Shaping a nanobody against an Enterococcus CENP-V/GFA domain protein

A phenylalanine near the C-terminus of the target, a CENP-V/GFA domain-containing protein from Enterococcus, projects from a helix into the side of a nanobody. The rest of the binding site takes in more of that helix, some neighbouring strands and loops, and a short helical turn. All structures and outcomes here are computed rather than measured, so every effect on binding is a prediction.

Target sequence: MKTGTCLCGKVSIEVKDFHSEVGACHCSMCRKWSSGPLMTVEGGTSENITIKNEHLVTKYKSSEWAERGFCSCCGSNLFYHLLAMDTYNIPIGLFEDKEGTELSLEVYYDQKPNYYSFKNDTKKLTEADIMRMIQENFHE

Starting nanobody: EVQLVESGGGLVQPGRSLTLSCAASGFVSEFSIIGWYRQAPGKQRELVAAILGSIALAADSVKGRFTISRDNAKNSIYLQMNSLRPEDTALYYCAAKDRSNNRVYWGQGTQVTVSS

Predicted structure:
């Protein structure tokens, strides 16, 4: 169990089963929202997380399938919520205790601008790669 | 056992919209992947839109026009189809993969016909 907090400290997110793999999303929406790739850990479903002072969270429906939550007091990005699967991705920067975390996955790599790169040894997936993975999952 | 049943197909004019529904029996929230496929006569079945983990995407041919969504309260998966074209004419299937046993379930399909 690990707890992340927003910049002002008023909102906190507790993650029961904490997964240490960090993913980076390079899509244009994540870059506009975060001024860089959105780097998150998997928070799991709503059963795996607890949001304290949730009344201070503003939710923005950024697409037909997702909401992005941020603190109404300080503006800290708190989560990406994929509604259809009830899954949360939580910015890794909210957590003080990052023991064992490592950037291992980059998605929408085809949308990554050239002005940055990570030295980490990561799995890099373009949108086409993700589409192929989905099709392969339905053949099994 | 999970069963998927599609509905909402029909005959529509080009440029119009249609919403397909897929009713799932059981716990749809337990799926690792959900998606919509289509198959036109004489063509191979193709993926239209899907959600895998925290990622939602659509095929290039329908990007910006079709959106996959879900209503947990109604245990249903939807495909919103806007700006329909004659080439969207096909039998549309919903599909889902069970997280716990990795089984893939398919619906029987609903026909969409886009014609003047």
């Amino acid at each position: 169990m690990k707890t992340g907090t927003c910049l002002c400290g008023k909102v906190s997110i507790e993650v029961k089963d904490f997964h240490s793999e960090v993913g980076a999303c390079h899509c244009s929406m994540c870059r506009k929202w975060s001024s860089g790739p959105l780097m998150t850990v998997e928070g799991g479903t709503s059963e795996n997380i607890t949001i304290k002072n949730e009344h201070l969270v503003t939710k923005y429906k950024s697409s037909e399938w997702a909401e992005r939550g941020f603190c109404s007091c300080c503006g800290s990005n708190l989560f990406y919520h994929l509604l259809a699967m009830d899954t949360y991705n939580i910015p890794i920067g909210l957590f003080e205790d990052k023991e064992g975390t490592e950037l291992s996955l980059e998605v929408y790599y085809d949308q990554k601008p050239n002005y940055y790169s990570f030295k980490n040894d990561t799995k890099k997936l373009t949108e086409a790669d993700i589409m192929r993975m989905i099709q392969e999952n339905f053949h099994e | 056992e999970v069963q998927l049943v599609e509905s909402g197909g029909g005959l529509v004019q080009p440029g119009r919209s249609l919403t397909l529904s897929c009713a799932a029996s059981g716990f749809v929230s337990e799926f690792s992947i959900i998606g919509w496929y289509r198959q036109a006569p004489g063509k191979q079945r193709e993926l239209v839109a899907a959600i895998l983990g925290s990622i939602a995407l659509a095929a290039d041919s329908v990007k910006g026009r079709f959106t996959i969504s879900r209503d947990n309260a109604k245990n249903s998966i939807y495909l919103q189809m806007n700006s329909l074209r004659p080439e969207d004419t096909a039998l549309y299937y919903c599909a889902a993969k069970d997280r716990s046993n990795n089984r893939v379930y398919w619906g029987q399909g609903t026909q969409v016909t886009v014609s003047s």

Residues are numbered sequentially along each chain, not by an antibody scheme. The phenylalanine is target F138, and in the starting model it lies among binder I33, Y37, A95, V104 and W106. The binder's second complementarity-determining region (CDR2) runs between the target's helix and strands. Each step makes one or more mutations in the parent sequence, meaning the best binder design so far.

Step 1. G53E and S54R in CDR2, together with V104I in CDR3, are predicted to render the binder less potent at binding the target. In the parent sequence, G53 skims target L82, M85 and T87, S54 hydrogen-bonds to target N89, and V104 rests on target F138. The variant has no reliably modelled binding position, so its contacts are unknown. Two long, charged side chains may crowd the place where CDR2 approaches the target's strands, but the loss cannot be assigned to any one mutation. None is kept.

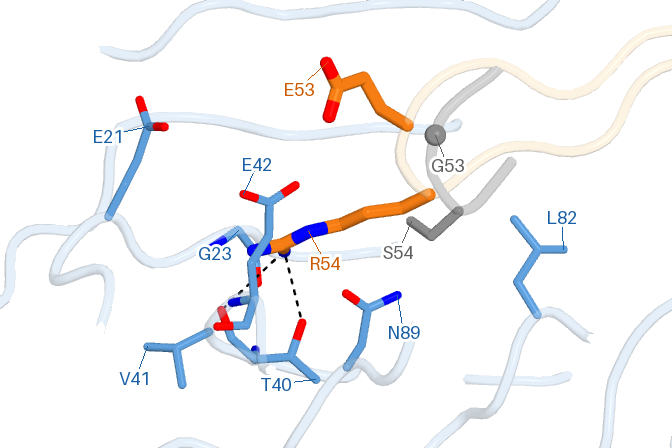
Binder S54R and G53E near target E42, L82 and N89, with old side chains in gray, new ones in orange and target residues in blue. Throughout, dashed lines are the polar contacts of just the one model drawn; the text follows the consensus of the predictions, so the two can differ.

Step 2. The I33N, I51W, I55Y variant is one to drop, as it is predicted to bind worse. Each original isoleucine meets the target: I33 in CDR1 lies against target N137 and F138, while in CDR2, I51 meets target M85 and I55 meets target V107, Y108 and I130. No dependable complex emerges for the variant. Asparagine gives up nonpolar surface and the two aromatic rings need more room, so any of the three could spoil the fit.

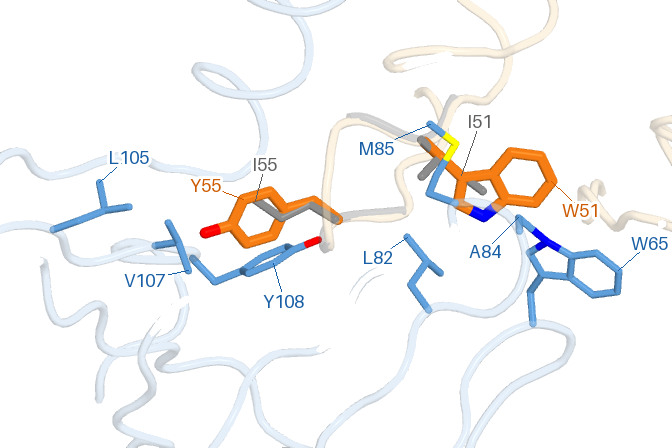
Binder I55Y and I51W, shown with target W65, M85, V107 and Y108.

Step 3. Summed up in a word, the prediction for R99L is worse. This CDR3 arginine has no consistent contact with the target, yet the leucine variant cannot be placed with confidence. The contacts do not explain the result, although an effect on loop shape or overall charge is possible. R99 stays.

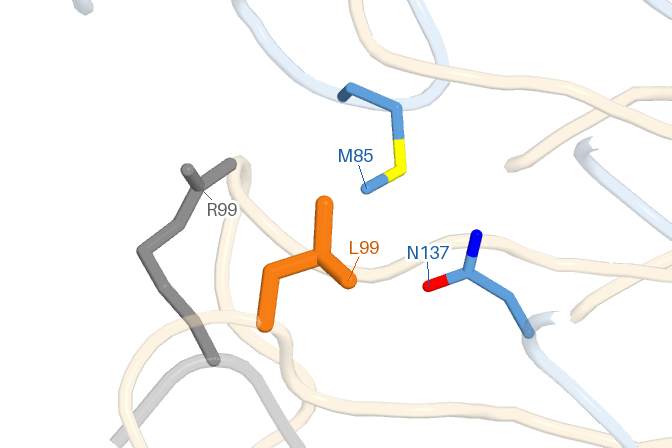
Binder R99L, laid onto the pose of the parent sequence, with target M85 and N137.

Step 4. A95E lowers the binder's predicted potency. A95 sits at the base of CDR3 with its methyl group against target F138, and with glutamate there the model gives no trustworthy arrangement of the two proteins. A likely reason is that the longer side chain takes space from the ring while bringing a charge into nonpolar surroundings. Alanine is retained.

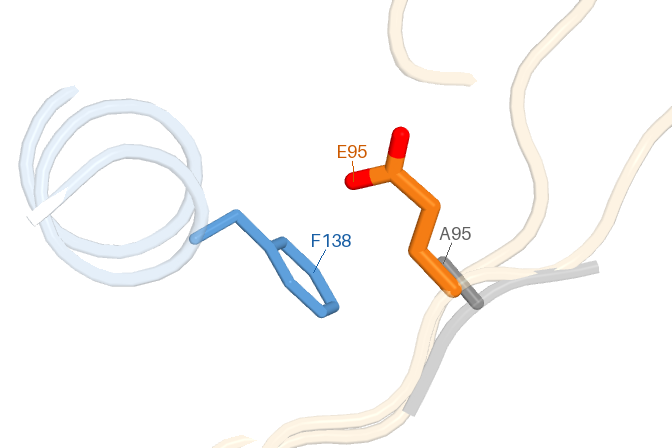
Binder A95E beside target F138.

Step 5. The S54T variant is a keeper, predicted to bind the target better. Serine at this CDR2 position offers a hydrogen bond to target N89. Threonine preserves that bond, packs against target Y80, L82, T87 and N89, and makes a backbone hydrogen bond to target Y80. Next door, binder G53 gains a backbone hydrogen bond to target T87. Threonine is serine with an added methyl group, and its branch at the beta carbon favors an extended backbone. It plausibly fills a small gap while steadying CDR2 against the target's strands. S54T enters the parent sequence.

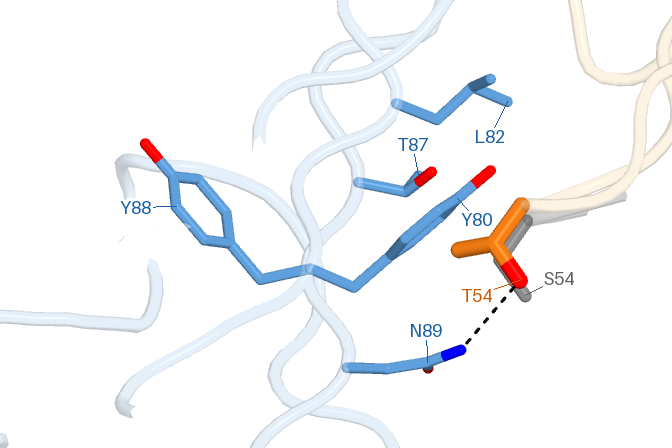
Binder S54T among target Y80, L82, T87, Y88 and N89.

Step 6. For I34M, the one-word prediction is worse. Both side chains at this CDR1 position touch target M85, and the differences lie elsewhere. Binder R70 gains a hydrogen bond to the backbone of target A84 and a contact with target M85. However, binder I51 leaves target L82, and the newly acquired backbone hydrogen bonds of G53 and T54 disappear. The unbranched methionine may shift how the binder sits, at CDR2's expense. It is not carried forward.

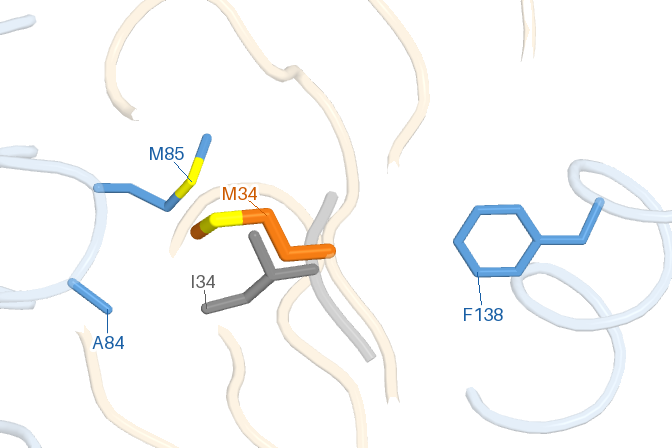
Binder I34M with target A84, M85 and F138.

Step 7. E30K, F31L and A95F together render the binder far less potent in the prediction. In the parent sequence, the CDR1 residues E30 and F31 only graze target T45 and M85, respectively, whereas A95 lies directly against target F138. The variant yields no credible bound structure. A phenylalanine at binder position 95 could compete for space with the target's own ring, which would agree with step 4, but the CDR1 mutations may also contribute. All three are discarded.

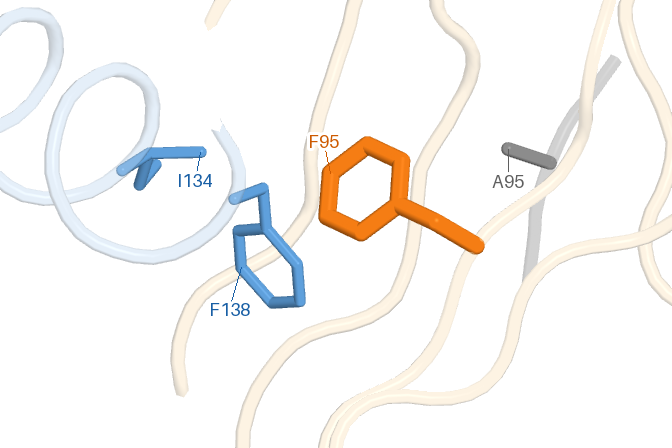
Binder A95F with target I134 and F138.

Step 8. The A58F variant is one to keep, with better predicted binding. Alanine at this CDR2 position scarcely reaches target E127 and M131. Phenylalanine extends to target W65, a loop tryptophan, and binder R70 also gains a hydrogen bond to the backbone of target A84. Tryptophan offers a broad, flat surface, and covering some of it with another aromatic ring probably accounts for the gain. The parent sequence now carries S54T and A58F.

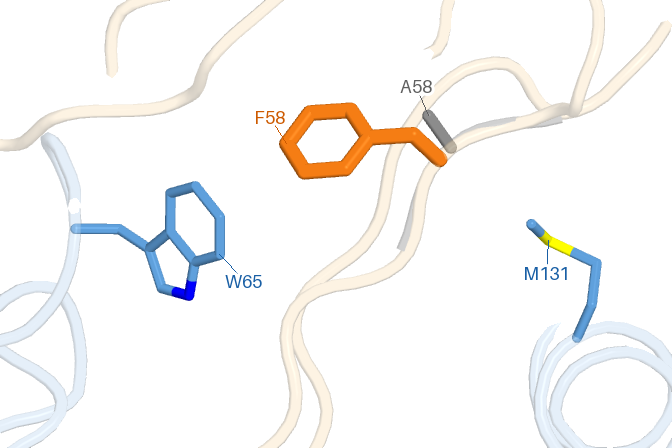
Binder A58F with target W65 and M131.

Step 9. In brief, the computed verdict on I34A is much worse. Isoleucine leans on target M85, while alanine loses that contact and only brushes target F138. Binder I33 and L57 pick up contacts with target I134, but G53 loses its backbone hydrogen bond to target T87, and T54 no longer packs against target Y80. As in step 6, a CDR1 mutation disturbs CDR2. Position 34 commonly helps fill a nanobody's core, so a very small residue may leave the binding loops poorly supported. The parent sequence is unchanged.

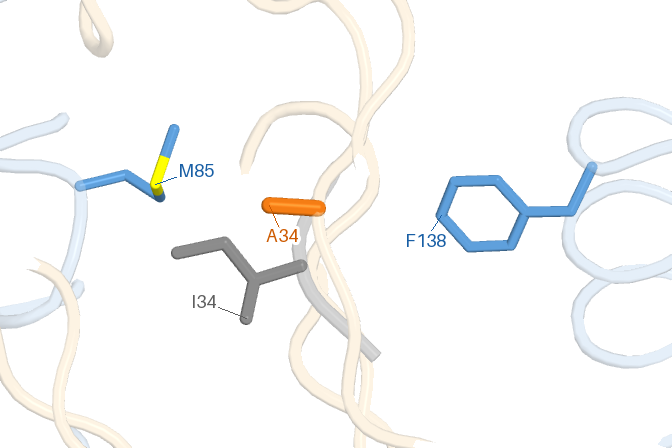
Binder I34A with target M85 and F138.

Step 10. I34V is expected to make the binder less potent. Valine keeps both the beta branch of isoleucine and its contact with target M85, so the contacts give no clear cause. Valine is one carbon smaller than isoleucine and alanine three, and the milder loss here is consistent with a cost for removing volume. Valine is not adopted.

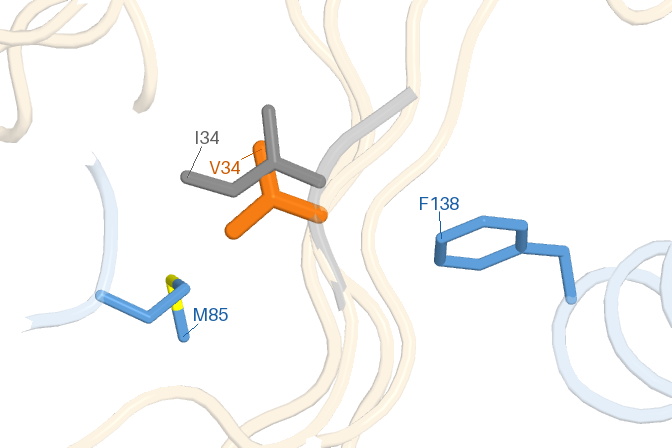
Binder I34V with target M85 and F138.

Step 11. The F31V, G53E, V104G variant is dropped, with far worse predicted binding. Beforehand, binder F31 lightly touches target M85, G53 makes its backbone hydrogen bond to target T87, and V104 lies on target F138. Afterwards, the binder's position is too uncertain to describe. Glutamate may obstruct the close approach that glycine allows at position 53, and glycine at 104 leaves no side chain to meet the ring. G53E also appears in step 1, but neither step isolates its effect.

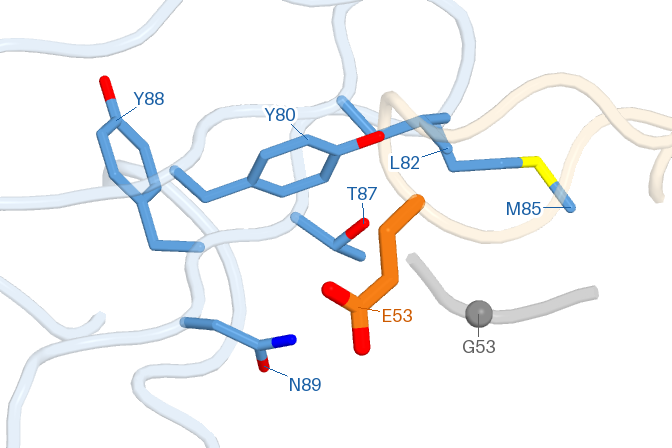
Binder G53E, laid onto the pose of the parent sequence, with target Y80, L82, M85 and T87.

Step 12. Taken together, E30R, I55S and F58M are predicted to be much worse. Binder E30 is only marginally in contact with target T45, but I55 sits against target Y108 and I130, and F58 covers target W65. The variant has no well-defined complex. Serine removes most of a hydrophobic side chain and methionine removes the ring added in step 8, so weaker CDR2 packing is a reasonable inference, though each mutation's share is unknown. The set is rejected.

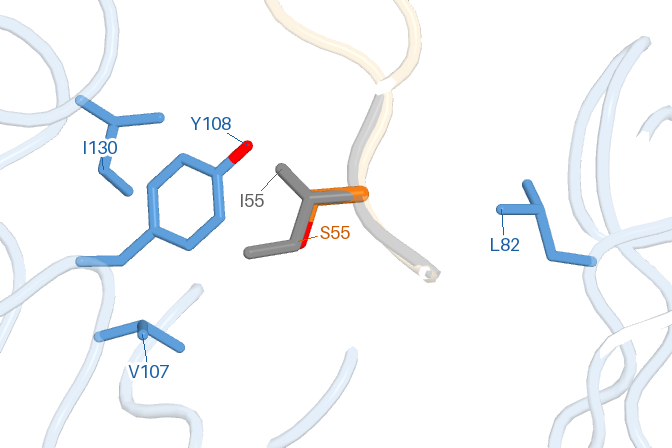
Binder I55S among target L82, V107, Y108 and I130.

Step 13. S32M leaves the binder's predicted potency about where it was. Serine at this CDR1 position just reaches target M85, and methionine makes only glancing contact with target M85 and N137. Extra hydrophobic surface generally helps when it is buried, and little seems to be buried here. The parent sequence keeps S32.

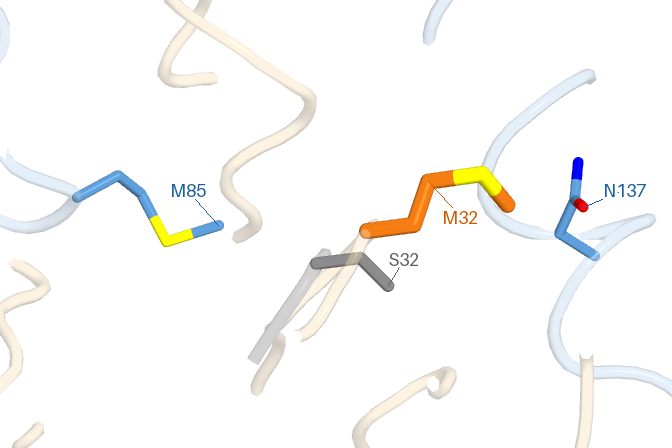
Binder S32M near target M85 and N137.

Step 14. The V104A variant is set aside, as it is predicted to bind far worse. Alanine still touches target F138, as valine does. Binder K97 and W106 even gain contacts with that ring, and K97 adds a hydrogen bond to the backbone of target N137. These changes do not explain so large a loss. Perhaps the neighbours close in around the smaller residue without reproducing valine's fit.

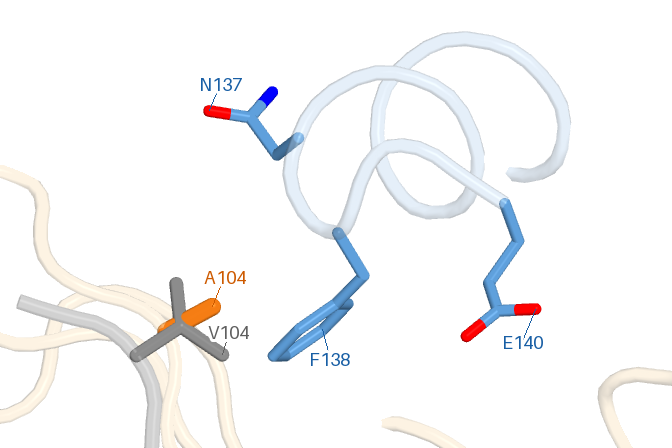
Binder V104A with target N137, F138 and E140.

Step 15. For I34F, A56V and L57I together, the prediction is, in a word, better. In CDR2, V56 keeps alanine's contact with target W65 and its backbone hydrogen bond to target Y108. I57 keeps leucine's contacts with target E127, I130 and M131, but not that with Y108. In CDR1, F34 gives up target M85 and only skims target F138, while binder F31 now settles against M85. The beta-branched residues may stiffen CDR2, and the larger F34 may reposition CDR1, but no variant separates these effects. All three mutations join the parent sequence.

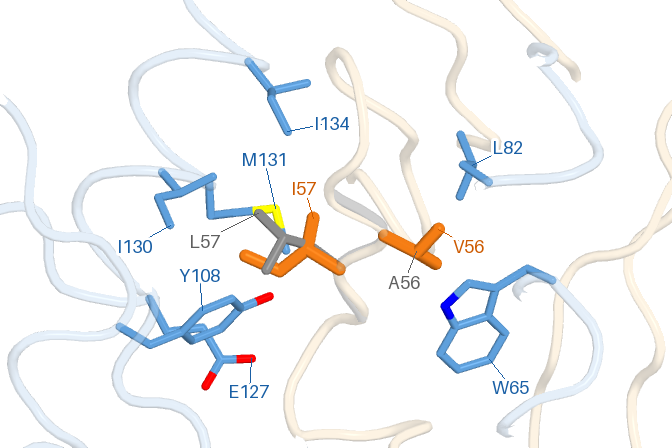
Binder L57I and A56V with target W65, Y108, E127, I130 and M131.

Step 16. V104M is predicted to render the binder far less potent. Methionine, like valine, rests on target F138, and binder K97 gains a hydrogen bond to the backbone of target N137, so again the contacts leave the loss unexplained. Since both a smaller and a longer side chain fare badly, the position appears to depend on valine's compact, branched shape. V104 stays.

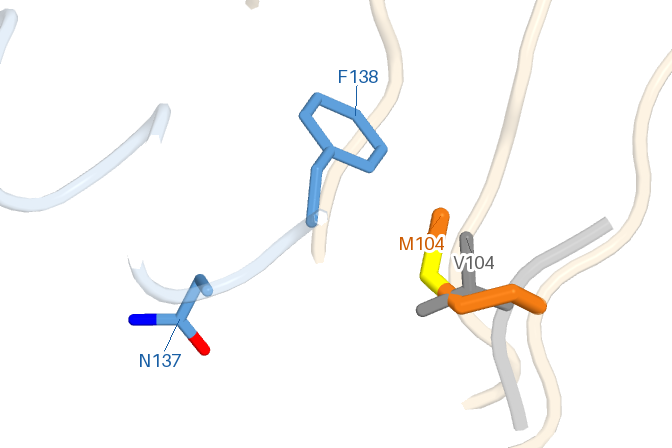
Binder V104M beside target N137 and F138.

The best design overall comes from step 15 and carries I34F, S54T, A56V, L57I and A58F. It is predicted to bind far better than the starting nanobody, and its interface is modelled with confidence.

Final nanobody: EVQLVESGGGLVQPGRSLTLSCAASGFVSEFSIFGWYRQAPGKQRELVAAILGTIVIFADSVKGRFTISRDNAKNSIYLQMNSLRPEDTALYYCAAKDRSNNRVYWGQGTQVTVSS

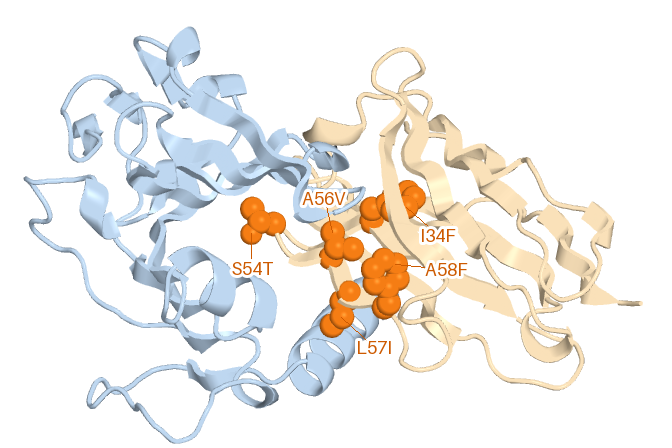
The whole final complex, with the target in pale blue, the binder in pale orange and the side chains that differ from the start as orange spheres.

Against this target, the predictions favor a closely fitted, mostly hydrophobic CDR2. Binder G53 and T54 make backbone hydrogen bonds to target T87 and Y80, with threonine supplying both nonpolar packing and a hydrogen bond to target N89. Branched aliphatic residues at binder positions 55 to 57 meet target W65, Y108 and the helix around I130, and an aromatic ring at binder position 58 suits target W65. The framework contributes as well, through L47 on the target helix, a salt bridge from K63 to target E127 and a hydrogen bond from R70 to target A84, although no step tests these positions.

Around target F138, the predictions favor keeping a small alanine at binder position 95 and valine at 104, alongside I33 and Y37. They argue against glutamate at 95, alanine or methionine at 104, and leucine in place of R99. Binder position 34 fares poorly with alanine, valine or methionine, and phenylalanine there is supported only in company with V56 and I57. Long, charged residues at 53 and 54, a small polar residue at 55 and a bulky ring at 95 also appear best avoided, though that evidence comes only from combined mutations.